Student: The target is a universal stress protein from Pseudonocardia, with this sequence: MSLPGTVVAGIDGSDLANEAARWAAAEAARHRCVLRLVRAYQLPPSSAPEASSLLWSHAHHQLWNAAHHARAVVPELAVEQAVVEGDPAEVLLREAAGARVLVVGTRGVGGFASLLVGSVGAALARQAPCPLVVVRGPVLSDAALRHTDRTRPVVVGVDGAPASEPALAFAFAEADAWAAPLVAVHAWLEHLEDPDALAELAELEEQERELLAERLAGWTGKYPGVRVSRELVHGPPARTLVARSAHARLVVVGSSGRGPVGRVLLGSTGRALLHHALAPVAVVRPDGPGAAPDRT

The starting design is an 84-residue minibinder: EIIKFKLSLDDDDDDDDDDFSVDISFSFDADKMTKSELRRMIRIALFLFRKYRKYAKNGNEDIYEFLYELKQLILILFKLRAKA

The predicted pose of the binder on its target:
Amino acid sequence: MSLPGTVVAGIDGSDLANEAARWAAAEAARHRCVLRLVRAYQLPPSSAPEASSLLWSHAHHQLWNAAHHARAVVPELAVEQAVVEGDPAEVLLREAAGARVLVVGTRGVGGFASLLVGSVGAALARQAPCPLVVVRGPVLSDAALRHTDRTRPVVVGVDGAPASEPALAFAFAEADAWAAPLVAVHAWLEHLEDPDALAELAELEEQERELLAERLAGWTGKYPGVRVSRELVHGPPARTLVARSAHARLVVVGSSGRGPVGRVLLGSTGRALLHHALAPVAVVRPDGPGAAPDRT
Amino acid sequence: EIIKFKLSLDDDDDDDDDDFSVDISFSFDADKMTKSELRRMIRIALFLFRKYRKYAKNGNEDIYEFLYELKQLILILFKLRAKA
């Protein structure tokens, strides 16, 4: 069980897991907390003792290597390592209880969408009790991860629903910790489909802009050091956020709060980001205190 | 096809002059609506959105949900009118 406020990173021995460890190290340093690296593995039921020993040694070496990558970014970081027997999704969900954030790597190529969605990452996105950060490819250099970059924002997607509040909370806390600007993006129209509706759409857009401003005002007051920009964009949410990810430090989205009763689903925007984003993606579920109840 | 929207808002803040309760139902047959009828419904929905957005300053999540659902109705009505 990880300590409260710990950054937990899931390690599977891949290059993407090492990238996740590097990102997680910088995250842990910014929040002044411990990094916990977790390697989950399963033994076949009839494993010979020699095979079990080899699997254990291999898992340990993978963790040791990931810890070296983490310490290359933050040499003095407190890093815990744990090899845990069990199903990877179950182990990581258990480790995520009370964690500040769970970080995993995954393949970032578009042609492998089924591997991403049908993997441990998909299970975590549906069920994680803390924010899930998915690292999809090479992250910034060690130096860039260590240094404040006031030009590379935290981007948060906002759809106007109450379920967006946990994602906003996480995004502001991250922007504050990284001394980074925050860009709140509300993309709500793909394109104008009815030219006779121009005045009506302009009215609705004005109301949406004012609503977004009111919603962000409370967070801006809580985090006065965070420079906030608002973008109300005509365009599909997925395409807009993927485009913004090219220059983002982190892209934050909520999970769908409108899925079936008792189940929070990763929406189409979140799935597109997991396949195409050019920065780490945080998926934040609405299950914390104050989350809006699911309507049926 | 009959489309039904039920929009409910209950602001029970005892310390606030803004206490109110609203229960609004929209029910219509999407296949039988004319452009004129849809235009009228859009106008009413936009009026309600403008009216109740003012209460959003209280940070009341019920108001945000009400406005979100009302926006979804407005967008559906735009789509139906474009096809009518």
């Amino acid at each position: 069980m990880s300590l409260p406020g710990t950054v937990v990173a899931g390690i599977d021995g891949s290059d993407l897991a090492n990238e996740a460890a590097r990102w997680a190290a910088a995250e842990a340093a910014r929040h002044r907390c411990v990094l916990r690296l977790v390697r989950a593995y399963q033994l076949p039921p009839s494993s010979a003792p020699e095979a079990s020993s080899l699997l254990w040694s291999h898992a340990h070496h993978q963790l040791w290597n990931a810890a070296h990558h983490a310490r290359a970014v933050v040499p003095e970081l407190a890093v815990e390592q744990a090899v845990v027997e069990g199903d990877p999704a179950e182990v990581l969900l258990r480790e995520a209880a009370g964690a500040r954030v769970l970080v995993v790597g995954t393949r970032g190529v578009g042609g492998f969408a089924s591997l991403l969605v049908g993997s441990v990452g998909a299970a975590l996105a549906r069920q994680a009790p803390c924010p899930l950060v998915v690292v999809r490819g090479p992250v910034l250099s060690d130096a860039a991860l260590r240094h404040t970059d006031r030009t590379r924002p935290v981007v948060v997607g906002v759809d106007g629903a109450p379920a967006s509040e946990p994602a906003l909370a996480f995004a502001f806390a991250e922007a504050d910790a990284w001394a980074a600007p925050l860009v709140a993006v509300h993309a709500w129209l793909e394109h104008l489909e009815d030219p006779d509706a121009l005045a009506e759409l302009a009215e609705l857009e004005e109301q949406e802009r004012e609503l977004l401003a009111e919603r962000l005002a409370g967070w801006t007051g809580k985090y006065p050091g965070v420079r906030v920009s608002r973008e109300l964009v005509h365009g599909p949410p997925a395409r807009t956020l993927v485009a913004r990810s090219a220059h983002a430090r982190l892209v934050v989205v909520g999970s769908s709060g409108r899925g079936p009763v008792g189940r929070v689903l990763l929406g189409s925007t979140g799935r597109a980001l997991l396949h195409h984003a050019l920065a780490p993606v945080a998926v934040v579920r609405p299950d914390g205190p104050g989350a809006a109840p699911d309507r049926t | 096809e009959i489309i039904k929207f039920k929009l409910s808002l209950d602001d029970d803040d005892d310390d606030d002059d803004d206490d109110f309760s609203v229960d609004i139902s929209f029910s219509f047959d999407a296949d039988k609506m004319t452009k004129s009828e849809l235009r009228r419904m859009i106008r009413i929905a936009l009026f309600l959105f403008r009216k109740y957005r003012k209460y959003a300053k209280n940070g009341n999540e019920d108001i945000y949900e009400f406005l979100y659902e009302l926006k979804q109705l407005i967008l559906i009505l735009f789509k139906l009118r474009a096809k009518a």

Where do they meet?

Tutor: Every structure and binding verdict here comes from computation, with no measurement behind it. The site includes an acidic helical stretch of the target, E200 to R215, with leucines at 201, 204 and 211, plus the segments D159 to P162 and W188 to A197. The binder faces it with helix 1, including I42 to R53, and helix 2, including E61 to A82. Residues numbered above 84 are always the target's, and the others we discuss are the binder's. Each mutant is made from and compared with the incumbent, the best design so far.

Student: What does S8T do?

Tutor: It is predicted to be tolerated, with no real change, so the starting design stays. Position 8 lies in strand 1, where neither serine nor threonine makes lasting contact with the target.

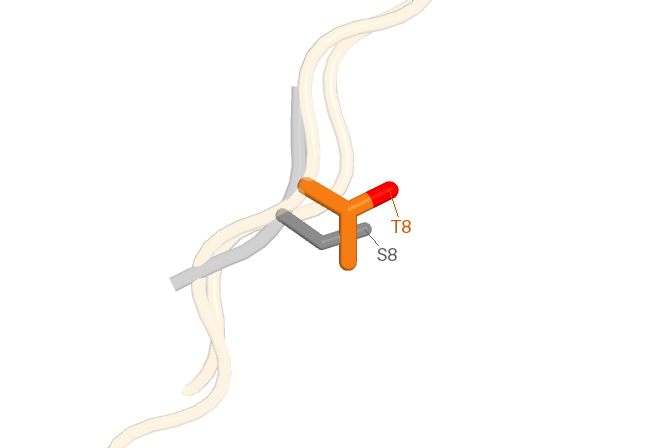
S8T, with no target residue near enough to draw; close-ups show the old side chain in gray, the new one in orange and target residues in blue. In every panel, a dashed line is a polar contact in that particular model; the text counts only contacts that most of the models share.

Student: What about Y64S, L75R and F78Y together?

Tutor: That mutant is far less likely to bind, by the model, and is dropped. In the incumbent's helix 2, Y64 rests on the target's L211, L75 grazes L204, and F78 lies against A197, E200 and L201. The mutant cannot be placed reliably, so its contacts are unknown. Making all three positions more polar may spoil hydrophobic packing, but no single mutation can be blamed.

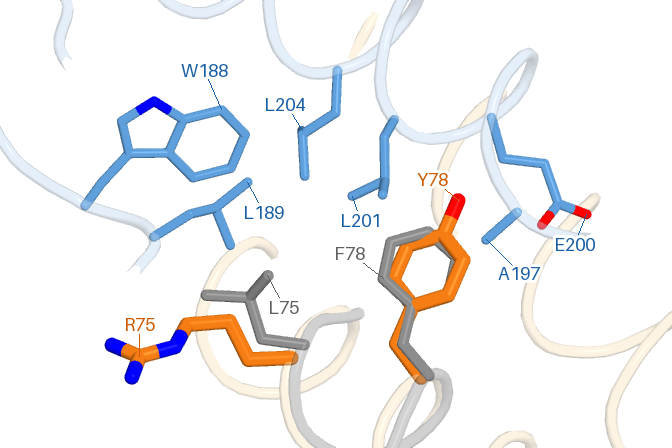
F78Y and L75R, laid onto the incumbent's pose, near target W188, L189, A197, E200, L201 and L204.

Student: And R50K with R81M?

Tutor: The pair is predicted to strengthen binding and is carried forward. In helix 1, K50 keeps the arginine's contact with Q207 but lacks its salt bridge to E203. In helix 2, M81 exchanges salt bridges with D194 and E200 for packing against D196 and A197. Meanwhile, the binder's K35 pairs with D194, and R39 meets E200 and hydrogen-bonds to the D196 backbone. These new partners may compensate for the lost bridges, though neither mutation is tested alone.

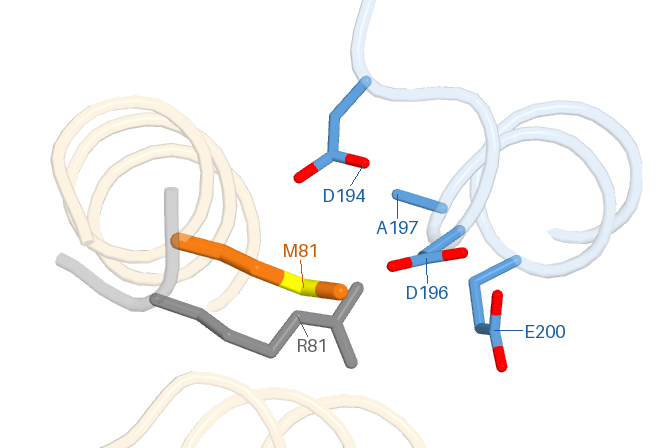
R81M beside target D194, D196, A197 and E200.

Student: How do N58P, Y64W and K71R fare?

Tutor: This mutant outperforms the incumbent in silico and replaces it. Where Y64 touches L211, the larger W64 spreads across P162, L211, E214 and R215, although the binder's L67 loses L211. Further along helix 2, R71 preserves the lysine's salt bridge to E208 and hydrogen bond to the D159 backbone. Loop position 58 only skims the target either way. The broad tryptophan ring is a plausible source of the gain, but the three share the credit.

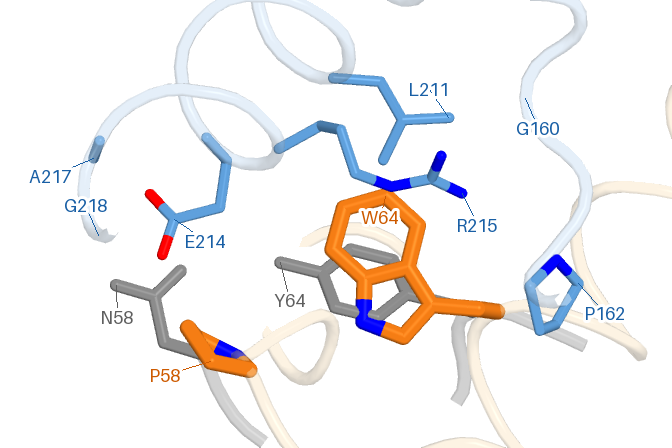
Y64W and N58P, with target P162, L211, E214, R215 and G218.

Student: What happens with A56V, L75E and A82S?

Tutor: They are predicted to be very damaging, so the incumbent stays. Loop position 56 still only brushes L211 and E214, as position 82 in helix 2 does D194. Position 75 shifts from the target's W188 to L189, and the binder's F49, R53 and E61 lose packing against L211, Q207 and P162, respectively. One possibility is that glutamate at 75 is poorly suited to hydrophobic neighbours on an already acidic surface.

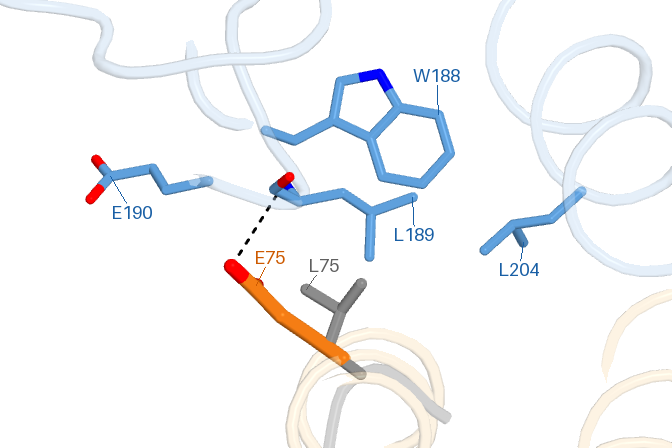
L75E among target W188, L189, E190 and L204.

Student: What about F78H alone?

Tutor: It is expected to be a stronger binder and becomes the incumbent. Phenylalanine lies against A197, E200, L201 and L204. Histidine keeps L201 but turns to the target's loop, touching L192 and E193 and hydrogen-bonding to the backbone of E193 and D194. Its ring nitrogens allow bonds that phenylalanine cannot make, which probably explains the gain. The binder's L46, F49 and L67 also pick up E203, L204 and L211, respectively.

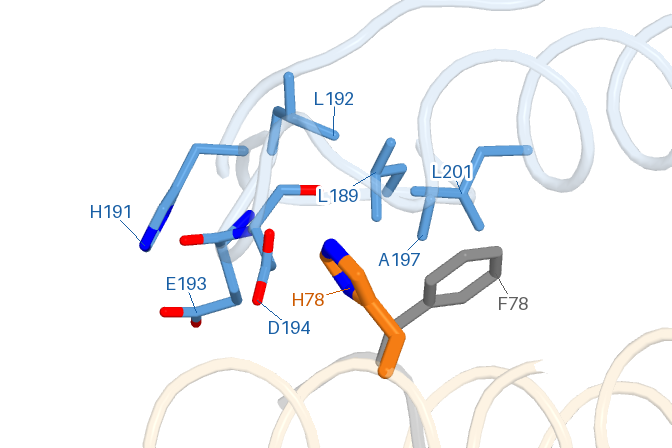
F78H with target L192, E193, D194, A197 and L201.

Student: And H78N, at the same position?

Tutor: It performs about the same in silico, so H78 is retained. Asparagine keeps the backbone hydrogen bonds to E193 and D194 while giving up L192 and L201, and the binder's F49 loses L211. This suggests that hydrogen bonding matters more here than having a ring.

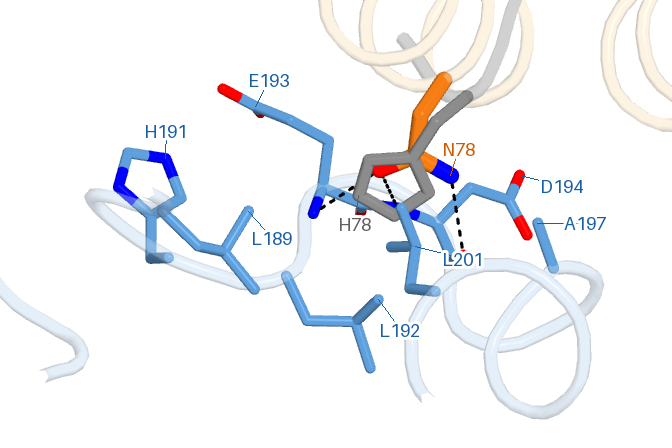
H78N with target L192, E193, D194, A197 and L201.

Student: What does I44Y do?

Tutor: Predicted binding is essentially unchanged, and I44 stays. Although it belongs to helix 1, this position has no persistent target contact with either side chain.

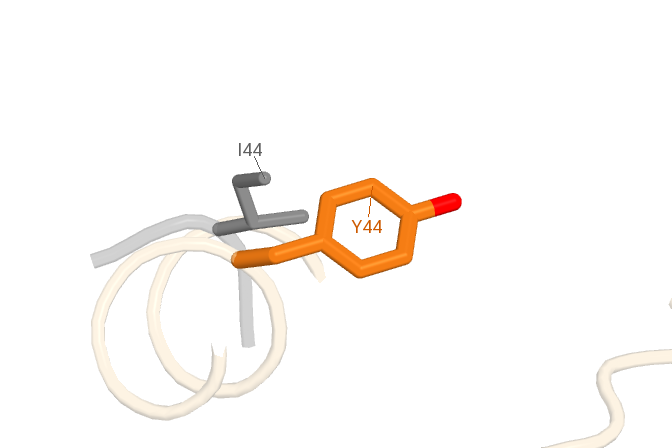
I44Y, with no target residue close enough to show.

Student: How about F49R?

Tutor: It is predicted to be advantageous and joins the incumbent. In helix 1, phenylalanine sits against L204, Q207 and L211. Arginine instead hydrogen-bonds to Q207 and forms a salt bridge with E208. Elsewhere, the binder's K57 pairs with E214, L46 gains a backbone hydrogen bond to Q207, and Y68 gains G160, while K50 loses its hold on E203 and Q207. Complementing the target's charge seems worth more at this position than covering its leucines.

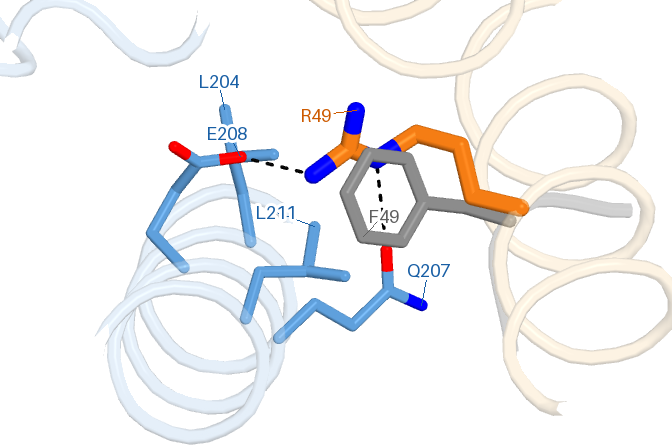
F49R facing target L204, Q207, E208 and L211.

Student: What comes of R43M, R49L and R53L?

Tutor: The mutant is expected to be a much weaker binder and is discarded. In the incumbent, these helix 1 arginines form salt bridges with E200, E208 and E214, respectively. No dependable placement emerges for the mutant, but methionine and leucine cannot make such bridges. The result probably reflects the collective loss of positive charge facing the acidic helix.

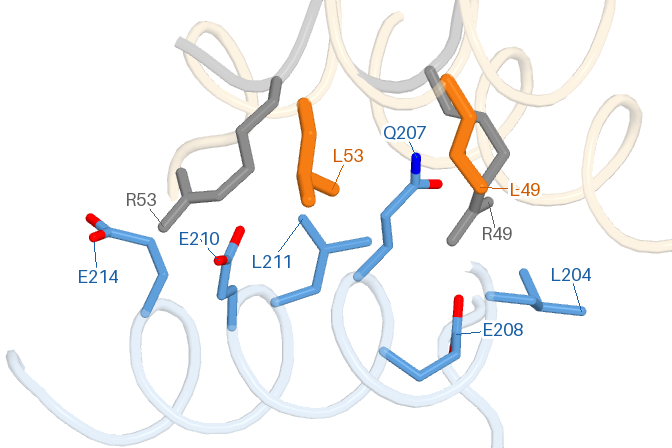
R53L and R49L, superimposed on the incumbent's pose, near target Q207, E208, E210, L211 and E214.

Student: And A56Y with Y68Q?

Tutor: That pair underperforms badly in silico and is not kept. Y56 settles on L211 and E214, which alanine only grazes. In helix 2, Y68 covers G160 and A161, whereas Q68 keeps G160 and hydrogen-bonds to E208. Despite some added packing elsewhere, the binder's K57 and W64 lose E214, M81 loses D196, and E61 approaches the like-charged E165. Perhaps Y56 crowds out the partners of E214, or the target's loop prefers a flat ring at 68; this mutant cannot separate the two.

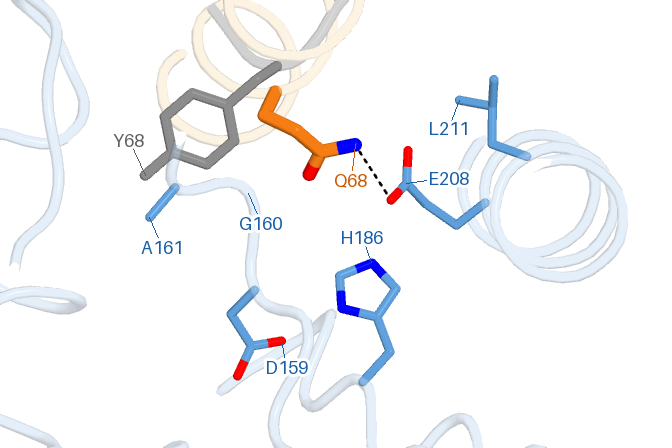
Y68Q near target D159, G160, A161, H186 and E208.

Student: What about K50T, R53I and M81I?

Tutor: They are predicted to weaken binding greatly, leaving the incumbent in place. T50 gains hydrogen bonds to E203 and Q207, where lysine hardly makes contact. I53 lies against Q207, E210 and L211, but lacks the arginine's bridge to E214 and bond to the E210 backbone. I81 merely skims D194, while methionine covers D194, D196 and A197. The binder's K35 also loses its bridges to that loop, and R39 switches from D196 to D194. The losses around 53 and 81 plausibly outweigh the gains.

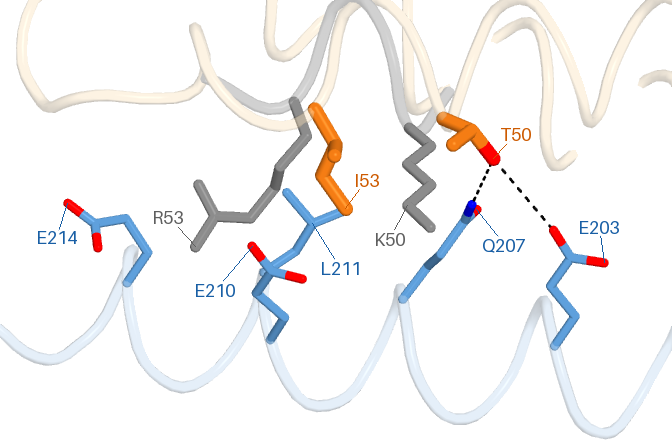
R53I and K50T alongside target E203, Q207, E210, L211 and E214.

Student: How do W64Y, Y68L and M81N turn out?

Tutor: By the model, this mutant is much less likely to bind, so it is set aside. Y64 retains P162 and R215 but loses L211 and E214. L68 touches G160 and A161 as tyrosine does, and N81 falls out of regular contact. The binder's K57 also loses E214, and H78 loses E193. Reduced coverage at both ends of helix 2 may be responsible, though a cost from L68 cannot be excluded.

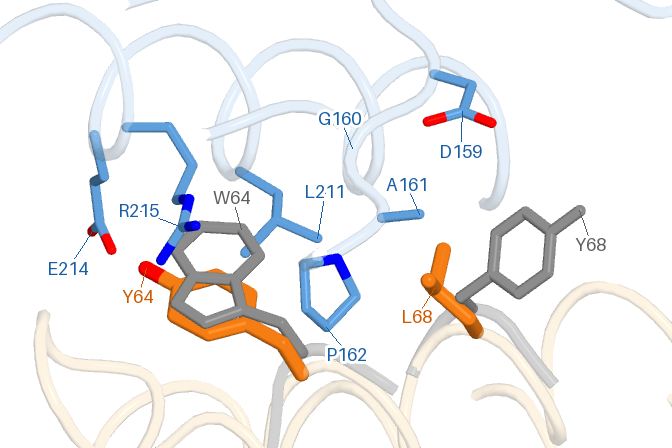
W64Y and Y68L with target G160, A161, P162, L211, E214 and R215.

Student: And F26Y, E37D and L73F?

Tutor: They are predicted to be tolerated without benefit, so the incumbent remains. These positions, in strand 2, helix 1 and helix 2, do not consistently touch the target before or after. Elsewhere, the binder's E61 gains a bridge to R215, while E193 loses its hydrogen bond with H78 and its packing with K79 and A82. The contacts do not explain these indirect shifts.

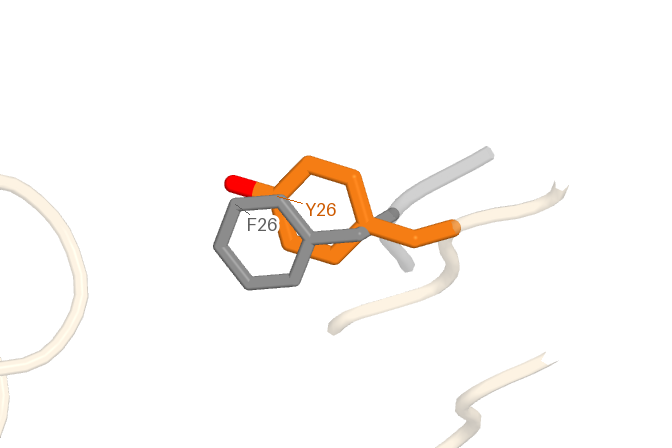
F26Y, with no target residue within drawing range.

Student: Which design is best overall?

Tutor: The one carrying F49R, R50K, N58P, Y64W, K71R, F78H and R81M. It far outperforms the start in silico, and its interface is modelled with confidence. Its sequence is: EIIKFKLSLDDDDDDDDDDFSVDISFSFDADKMTKSELRRMIRIALFLRKKYRKYAKPGNEDIWEFLYELRQLILILHKLMAKA

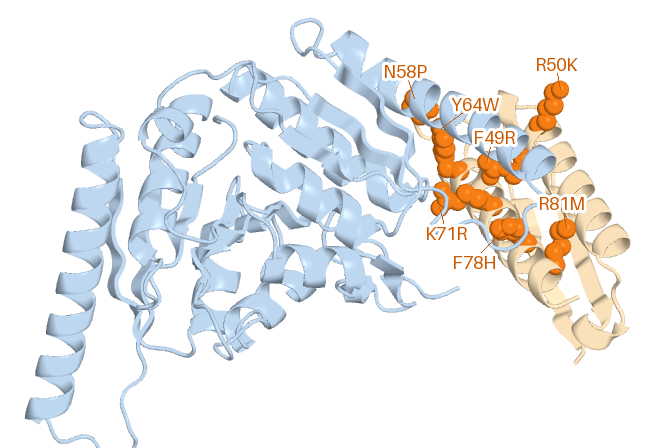
The final complex, with the target pale blue, the binder pale orange and side chains that differ from the start as orange spheres.

Student: So what does this target want from a binder?

Tutor: The predictions favor positive side chains facing its acidic residues: the binder's K35 at D194 and D196, R39 and R43 at E200, R49 and R71 at E208, and R53 and K57 at E214. The clearest evidence, from single mutations, supports arginine at 49 and a side chain at 78, histidine or asparagine, that can hydrogen-bond to the backbone of E193 and D194.

Less directly, they favor a broad aromatic at 64 between P162 and L211, tyrosine at 68 over G160 and A161, and methionine at 81 against the loop around D196. The binder's L46, L67 and I74 provide hydrophobic cover for L204 and L211, though they are never varied.

They disfavor combinations that replace helix 1 arginines with hydrophobic residues, put either charge at 75, or trim the side chains at 64, 68 and 81. The mutations tried away from the interface make little predicted difference.